Design review of a minibinder against a Dermabacteraceae thioesterase

Target thioesterase: MPSYRLHVPIGALHAGCSPSDVLEQAVLALGTLHVVEQHEVEAPLVAGRRVGRVALRFAVDATTRAAEDAAARHGLAVVIEFLEDTVASIGPDSAVVLPRGEGGRFRPIPATTSR

Starting binder: DNDENEPINVTKAAKFVYELLRERGVDPDRVTREELIRLLREKGSRRARRIARHLEREDDWLILFIMSLVRAQ

In silico complex, binder last:
Amino acid sequence: MPSYRLHVPIGALHAGCSPSDVLEQAVLALGTLHVVEQHEVEAPLVAGRRVGRVALRFAVDATTRAAEDAAARHGLAVVIEFLEDTVASIGPDSAVVLPRGEGGRFRPIPATTSR
Amino acid sequence: DNDENEPINVTKAAKFVYELLRERGVDPDRVTREELIRLLREKGSRRARRIARHLEREDDWLILFIMSLVRAQ
């Protein structure tokens, strides 16, 4: 049962919303699909600037790797859409990352199935 | 140098700051960046010094993010 993380960068907050609101809404959104195992706010460097992000951890139970990755991508899309509807724009796009757990470390997979 | 390129764990920093402010009887809604840095330096632990360095080096966004999470405790 592989684990995944969602790294969702926070862009502009909607009026009256705070970073804690973004975290809370992200956990609620992902929680409609999966048990959220960990949730944090982090601040990585992106192109030399600190960008706040929500980092969520969850596991997916499916029959194939392709089905597991598809479920994780769906979870990411659901979280992004919900956050944009409620609390904050999401960006920059280059900082949206979907790590998959492999052998005790996490490595990114494509966040979408585009070519 | 390399630790400055790593993500800052804002959630863990906020948990630490929450406990520090409670210990010192300081109102989270009234603390300034400079006062928080001073309190962290007086605490003196490795984690406190690391958070103080981040607050010294980063723009006002970091204290905004930390204190948003502190208030949500």

All structures and outcomes described here are computed predictions, and none has been checked by experiment.

1. The first mutant changed the starting binder's Pro7 to Val, Ala13 to Asn and Phe65 to Trp. Pro7, in the N-terminal loop, had touched target Pro44, Ala13 had no stable contact, and Phe65, on helix 4, had rested against target Ile10, Pro19, Val41 and Gly52. With these substitutions included, the binder was predicted to outbind the starting design, and it became the reference, the design to beat. Val7 added target Glu42, Asn13 stayed clear of the target, and Trp65 covered much the same nonpolar patch, while binder Ile8 and Ser68 gave up some contact. The larger ring or the valine may have helped, but neither was tested alone.

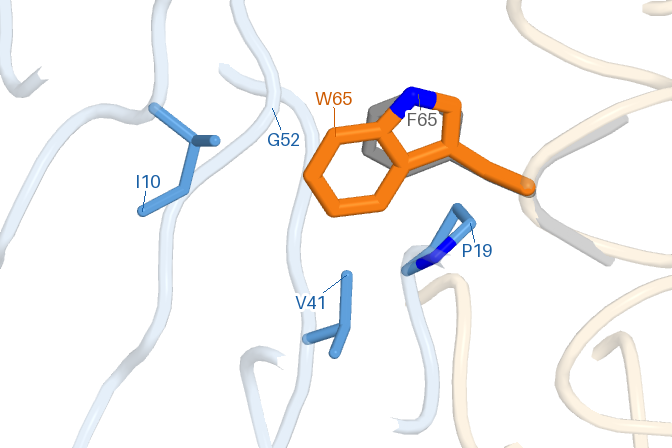
Phe65 to Trp beside target Ile10, Pro19, Val41 and Gly52, with the old side chain gray, the new one orange and target residues blue. Each close-up shows one of several predicted models, with close polar atoms joined by dashes; a bond that most other predictions lack is treated as absent in the text.

2. Binder Val10 was changed to Arg and Trp61 to His. Val10, on helix 1, had hydrogen-bonded backbone to backbone with target Val41 and packed against Val41 and Glu42; Trp61, on helix 4, had lain against target Ala43, Arg50 and Gly52. The pair badly hurt predicted binding and was discarded. No reliable complex emerged. Either a long, charged chain in a tight site or the loss of the broad indole could have been responsible.

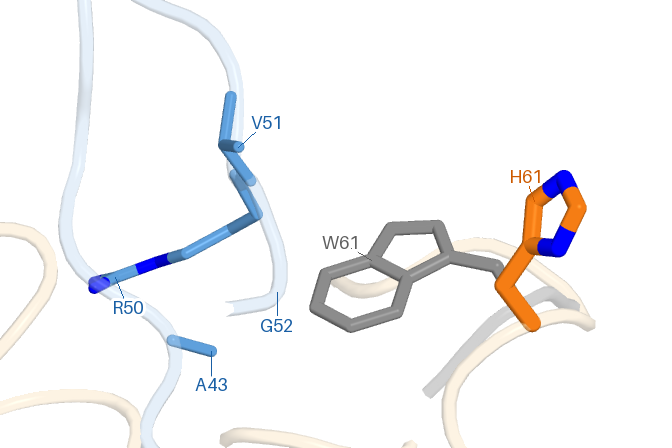
Trp61 to His, overlaid on the reference pose, with target Ala43, Arg50, Val51 and Gly52.

3. Binder Arg47, on helix 3 and without lasting target contact, was changed to Lys. This mutant roughly matched the reference in predicted binding and was not adopted. Lys47 also stayed away from the target, so exchanging one positive side chain for another presumably mattered little.

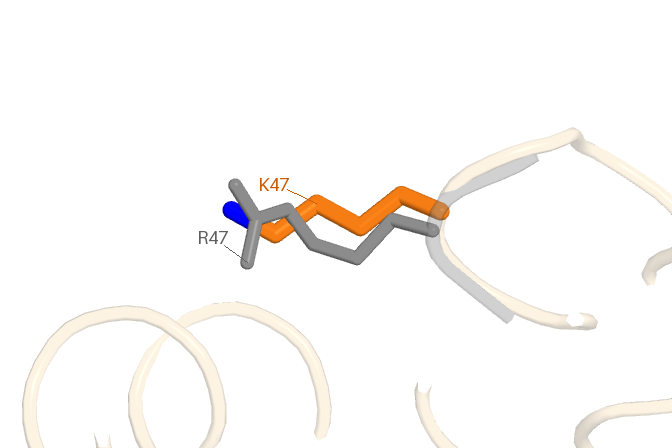
Arg47 to Lys, with no target residue near enough to draw.

4. This mutant combined Val7 to Pro, Glu58 to Leu and Ser68 to Pro. Val7 had touched target Glu42 and Pro44, and Glu58, in a loop, had formed a salt bridge with target Arg50. Ser68, on helix 4, had touched target Pro19 and hydrogen-bonded to Ser20. Owing to these changes, the modelled complex weakened, and the reference stood. Pro7 lost Glu42, Leu58 touched Arg50 without a charge to pair with it, and Pro68 met Ser18 and Pro19 but lost the Ser20 bonds. Any of these losses could have contributed, as could proline straining the helix.

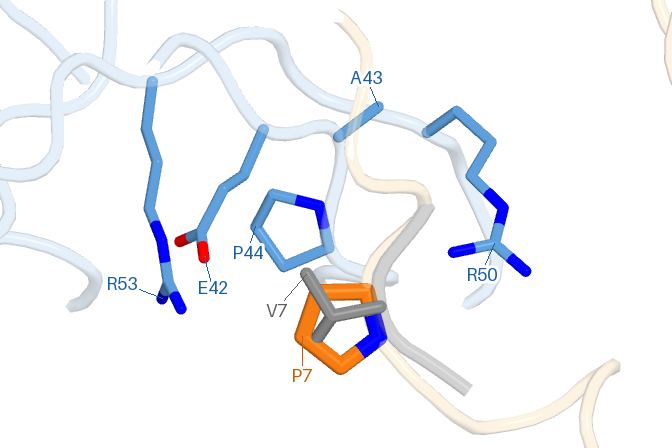
Val7 to Pro near target Glu42, Ala43, Pro44, Arg50 and Arg53.

5. Binder Val10, which sat against target Val41 and Glu42, was changed to Lys, and Glu58, the partner of target Arg50, to Trp. With both present, the binder was expected to fall far short of the reference, and they were dropped. The model found no convincing placement. As in mutant 2, position 10 may have rejected a long, charged chain, although the acid at 58 was also gone.

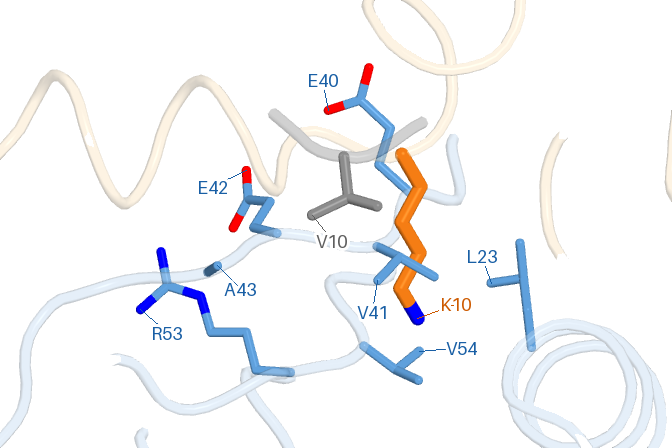
Val10 to Lys, overlaid on the reference pose, with target Leu23, Glu40 through Ala43, Arg53 and Val54.

6. Binder Val10, at the same site along target Val41 and Glu42, was changed to Ile alone. This improved predicted binding, and the mutant became the reference. The binder's Ile10 kept the backbone bond and the existing packing while reaching target Ala43. Its extra methylene probably filled spare room while preserving valine's branched, nonpolar character.

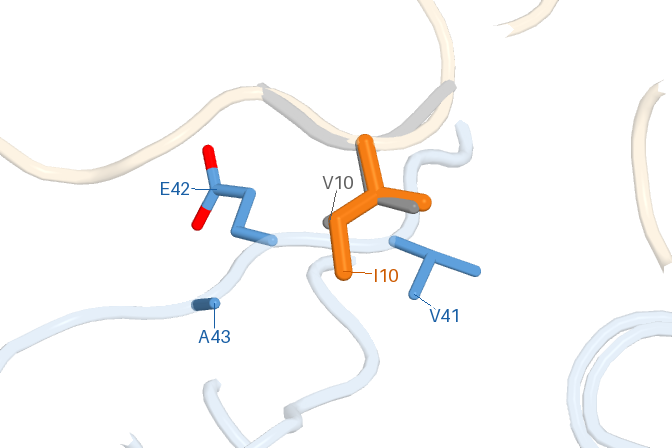
Binder Val10 to Ile beside target Val41, Glu42 and Ala43.

7. Binder Val7, which lay against target Glu42 and Pro44, was changed to Glu. The mutant underperformed the reference in predicted binding and was set aside. Glu7 still touched Pro44 and gained a salt bridge with target Arg53, but it also brought its negative charge close to Glu42. That repulsion, with the lost valine packing, apparently outweighed the new ion pair.

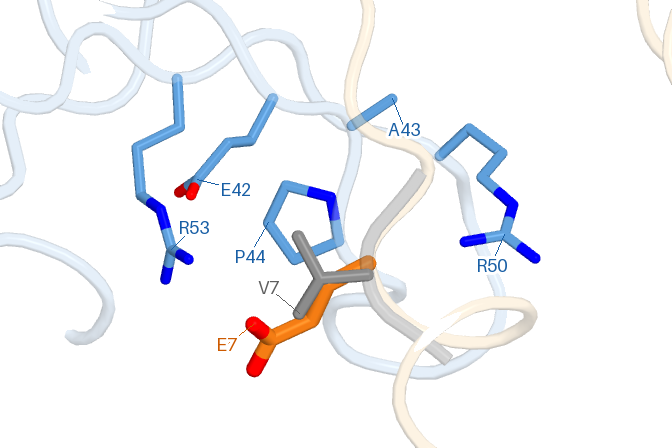
Val7 to Glu near target Glu42, Ala43, Pro44, Arg50 and Arg53.

8. Binder Asn9 was changed to Tyr and Trp65 to Tyr. Asn9, just before helix 1, had hydrogen-bonded to target Glu40, and Trp65 had covered target Ile10, Pro19, Val41 and Gly52 in the reference model. The pair left the predicted complex much weaker and was rejected. No dependable pose was obtained. Since Phe had been tolerated at 65, ring size alone seemed an unlikely cause; a hydroxyl in the nonpolar patch or the loss of Asn9 was more plausible.

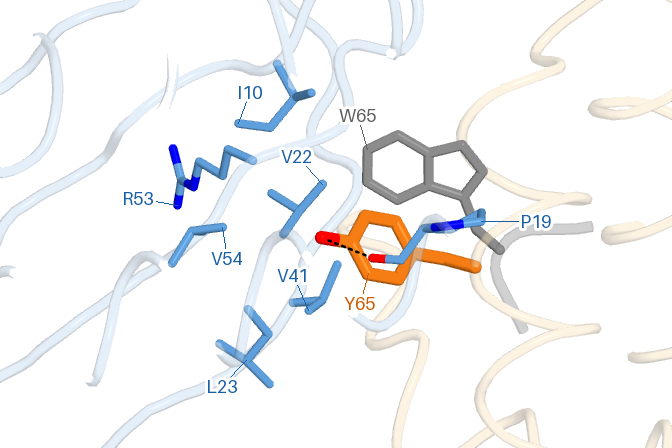
Trp65 to Tyr with target Ile10, Pro19, Val22, Leu23, Val41, Arg53 and Val54.

9. This mutant paired Ile8 to Tyr with Trp65 to Val. Ile8, in the N-terminal loop, had a backbone bond to target Ala43 and leaned on Arg50, while Trp65 spanned the patch around target Pro19 and Val41. With these included, the binder was predicted to trail the reference by a wide margin, and neither was kept. Its position on the target was uncertain. Valine was probably too small to span the patch, though Tyr8 may also have crowded the loop.

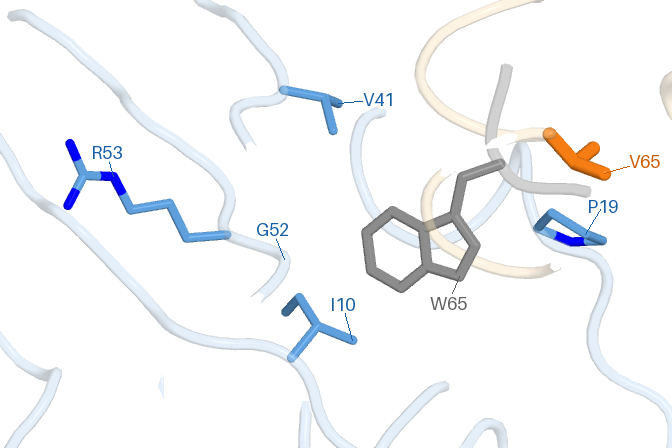
Trp65 to Val with target Ile10, Pro19, Val41, Gly52 and Arg53.

10. The substitutions were Asn9 to Tyr, Thr11 to Leu and Trp65 to Gln. Asn9 and Thr11, on helix 1, had both contacted target Glu40, Thr11 had hydrogen-bonded to the Val41 backbone, and Trp65 had covered the nonpolar patch. The combination severely hurt computed binding and was discarded. No trustworthy pose remained to inspect. Leucine lacks threonine's hydroxyl and glutamine is a poor stand-in for an aromatic ring, but these effects could not be separated from that of Tyr9.

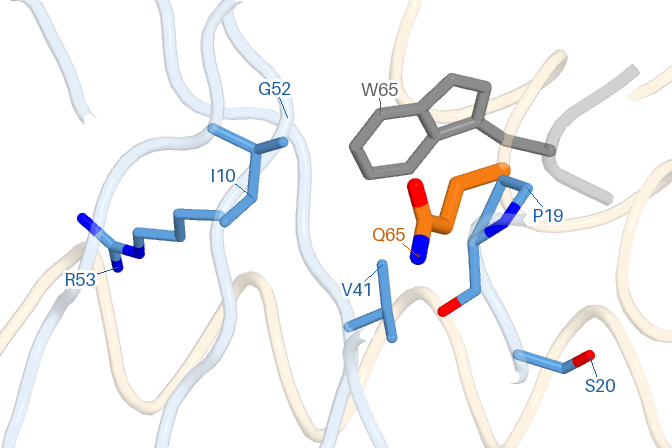
Trp65 to Gln, overlaid on the reference pose, with target Ile10, Pro19, Ser20, Val41, Gly52 and Arg53.

11. Binder Glu4 was changed to Gly and Glu6 to Pro. Both loop residues had hydrogen-bonded to target Arg50 through their backbones. The mutant was about level with the reference in predicted binding and was not carried forward. Pro6 kept its bond, Gly4 made no persistent contact, and binder Asn5 settled against target Leu45. The acidic side chains therefore appeared dispensable.

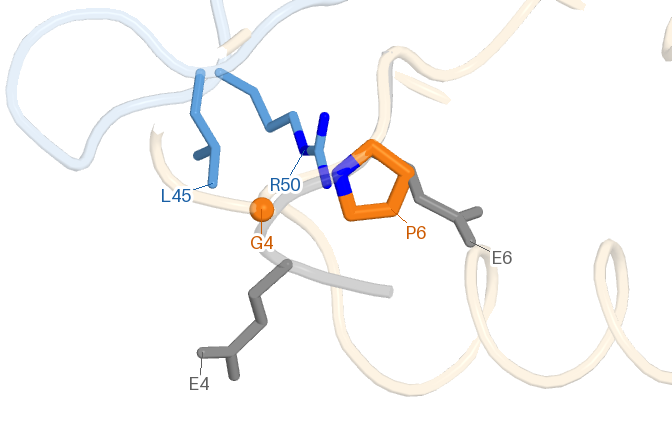
Glu6 to Pro and Glu4 to Gly near target Leu45 and Arg50.

12. Binder Glu4 to Gly was next combined with Leu69 to Phe. Glu4 had its backbone bond to target Arg50, and Leu69, on helix 4, had touched target Ser20 and Val41. With this pair the modelled complex strengthened, and the mutant became the reference. Gly4 kept the bond, and Phe69 extended its reach to target Pro19 and Leu23. Binder Thr11 also gained packing against target Val41, and Lys12 against Glu40. Broader nonpolar coverage by the ring was the likelier cause, given how little mutant 11 had changed, though Phe69 was not tested alone.

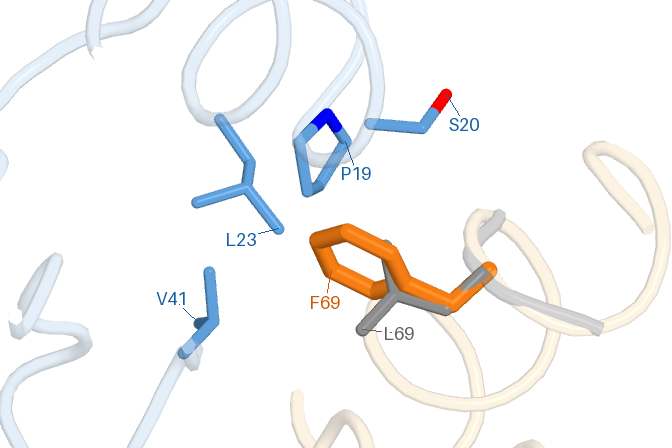
Leu69 to Phe beside target Pro19, Ser20, Leu23 and Val41.

13. This mutant carried Ile8 to Val, Phe69 to Leu and Ala72 to Gln. Ile8 had contacted target Ala43 and Arg50, Phe69 had spanned target Pro19, Ser20, Leu23 and Val41, and Ala72, on helix 4, had only grazed Ser20. With all three, the binder was expected to bind far less well than the reference, which was retained. Val8 kept the same partners and Gln72 gained a hydrogen bond to Ser20, but Leu69 fell short of Leu23, and the new packing by binder Thr11 and Lys12 disappeared. This fitted a role for Phe69 without isolating it.

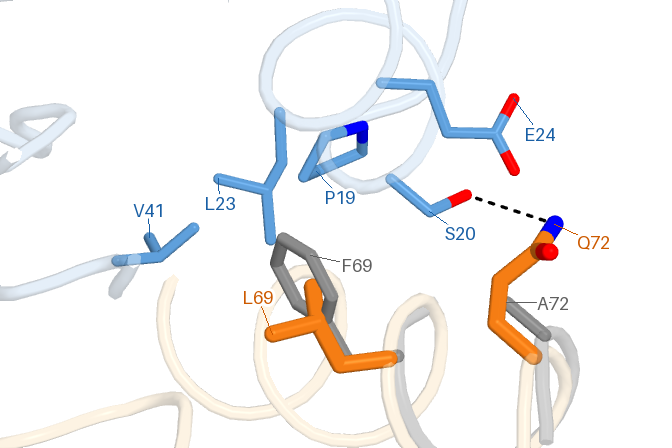
Phe69 to Leu and Ala72 to Gln near target Pro19, Ser20, Leu23, Glu24 and Val41.

14. The binder's Ile10, which packed along target Val41, Glu42 and Ala43, was changed to Met. This sharply reduced predicted binding and was not kept. Met10 preserved the backbone bond and still touched Val41 and Ala43, but lost Glu42, while binder Lys12 left target Glu40. These modest changes did not fully explain so large a drop. The site may need a compact, beta-branched shape as well as hydrophobicity.

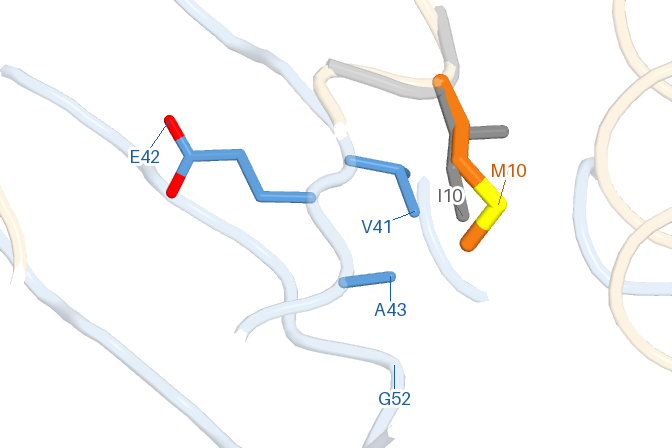
Binder Ile10 to Met beside target Val41, Glu42, Ala43 and Gly52.

15. The substitutions were Asn5 to Tyr, Glu6 to Arg and Phe69 to Gln. Asn5 had only brushed target Leu45 and Arg50, Glu6 had a backbone bond to Arg50, and Phe69 had covered the surface from target Pro19 to Val41. The mutant fell far below the reference in predicted binding and was dropped. It could not be placed reliably. A polar amide on that largely nonpolar surface was a plausible cause, as was repulsion between Arg6 and target Arg50.

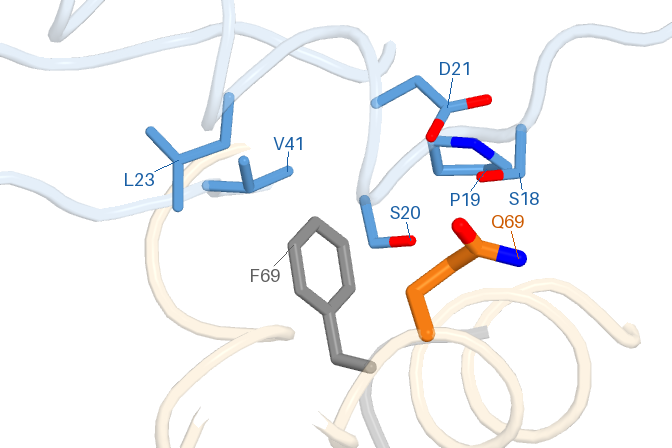
Phe69 to Gln, overlaid on the reference pose, with target Ser18 through Asp21, Leu23 and Val41.

16. Binder Gly4 was changed to Arg and Glu6 to Ala, both at positions whose backbones bonded to target Arg50. The predicted complex held about as well as before, and the reference was unchanged. Both bonds survived, presumably because main-chain contacts depend little on the side chain.

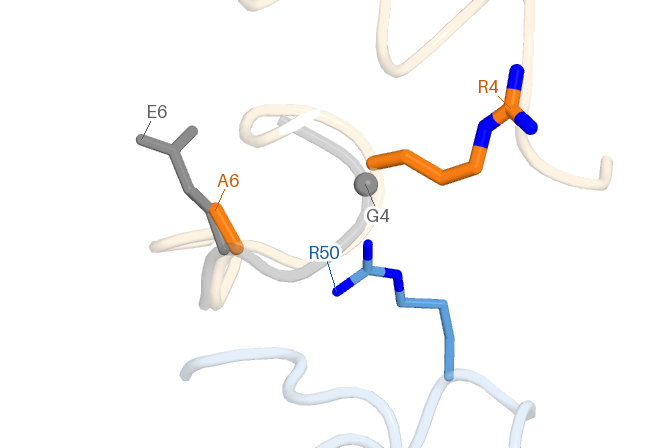
Glu6 to Ala and Gly4 to Arg near target Arg50.

17. Binder Thr11 was changed to Tyr. It had packed against target Glu40 and Val41, hydrogen-bonding to Glu40 and, through both side chain and main chain, to the Val41 backbone. With Tyr11, the binder was predicted to underperform the reference, so Thr11 stayed. Tyrosine kept the main-chain bond, touched target Leu23, His39 and Val41, and hydrogen-bonded to His39. However, the side-chain bond to Val41 was lost, and neither it nor binder Lys12 touched Glu40. The added reach apparently did not repay the loss of threonine's close-set hydroxyl.

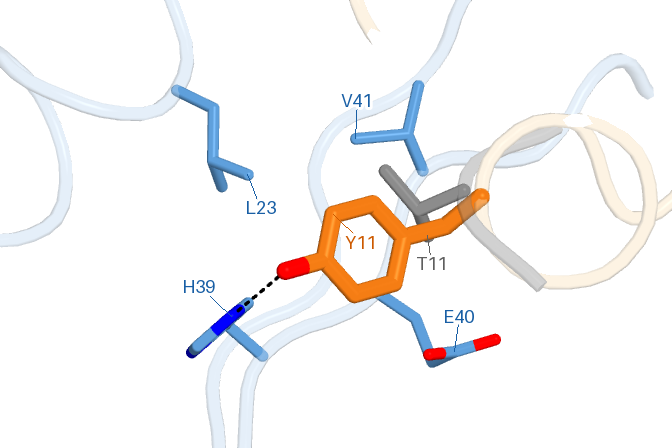
Thr11 to Tyr beside target Leu23, His39, Glu40 and Val41.

The best design overall was mutant 12, which carried Glu4 to Gly, Pro7 to Val, Val10 to Ile, Ala13 to Asn, Phe65 to Trp and Leu69 to Phe. It was predicted to bind far better than the starting design, with a confidently modelled interface.

Final binder: DNDGNEVINITKNAKFVYELLRERGVDPDRVTREELIRLLREKGSRRARRIARHLEREDDWLILWIMSFVRAQ

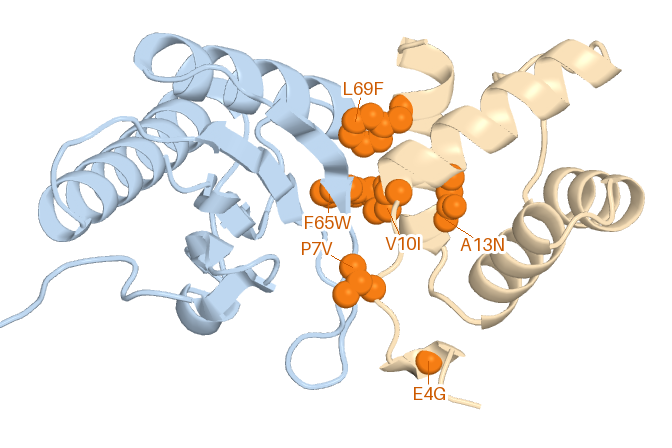
The whole final complex, with the target pale blue, the binder pale orange and side chains that differ from the start as orange spheres.

The predictions favored a binder that follows the target's Glu40 to Ala43 stretch with backbone hydrogen bonds from positions 8, 10 and 11. Position 10 did best with branched, nonpolar Ile, position 11 with Thr and its short hydroxyl, and position 7 with an uncharged Val beside target Glu42. On helix 4, the favored designs placed large aromatics, Trp65 and Phe69, over target Ile10, Pro19, Leu23 and Val41. They also retained Ser68 for target Ser20, Asn9 near Glu40, and Ile8, Glu58 and Trp61 around Arg50, although all these positions were varied only in combination. Positions 4 and 6 contributed through their backbones and accepted several side chains.

The clearest things the predictions argued against were Met at 10, Glu at 7 and Tyr at 11. Combined mutants also cautioned against positive charge at 10 and smaller or more polar residues at 65 and 69. A new salt bridge or hydrogen bond did not improve predicted binding when it came at the cost of the existing close fit.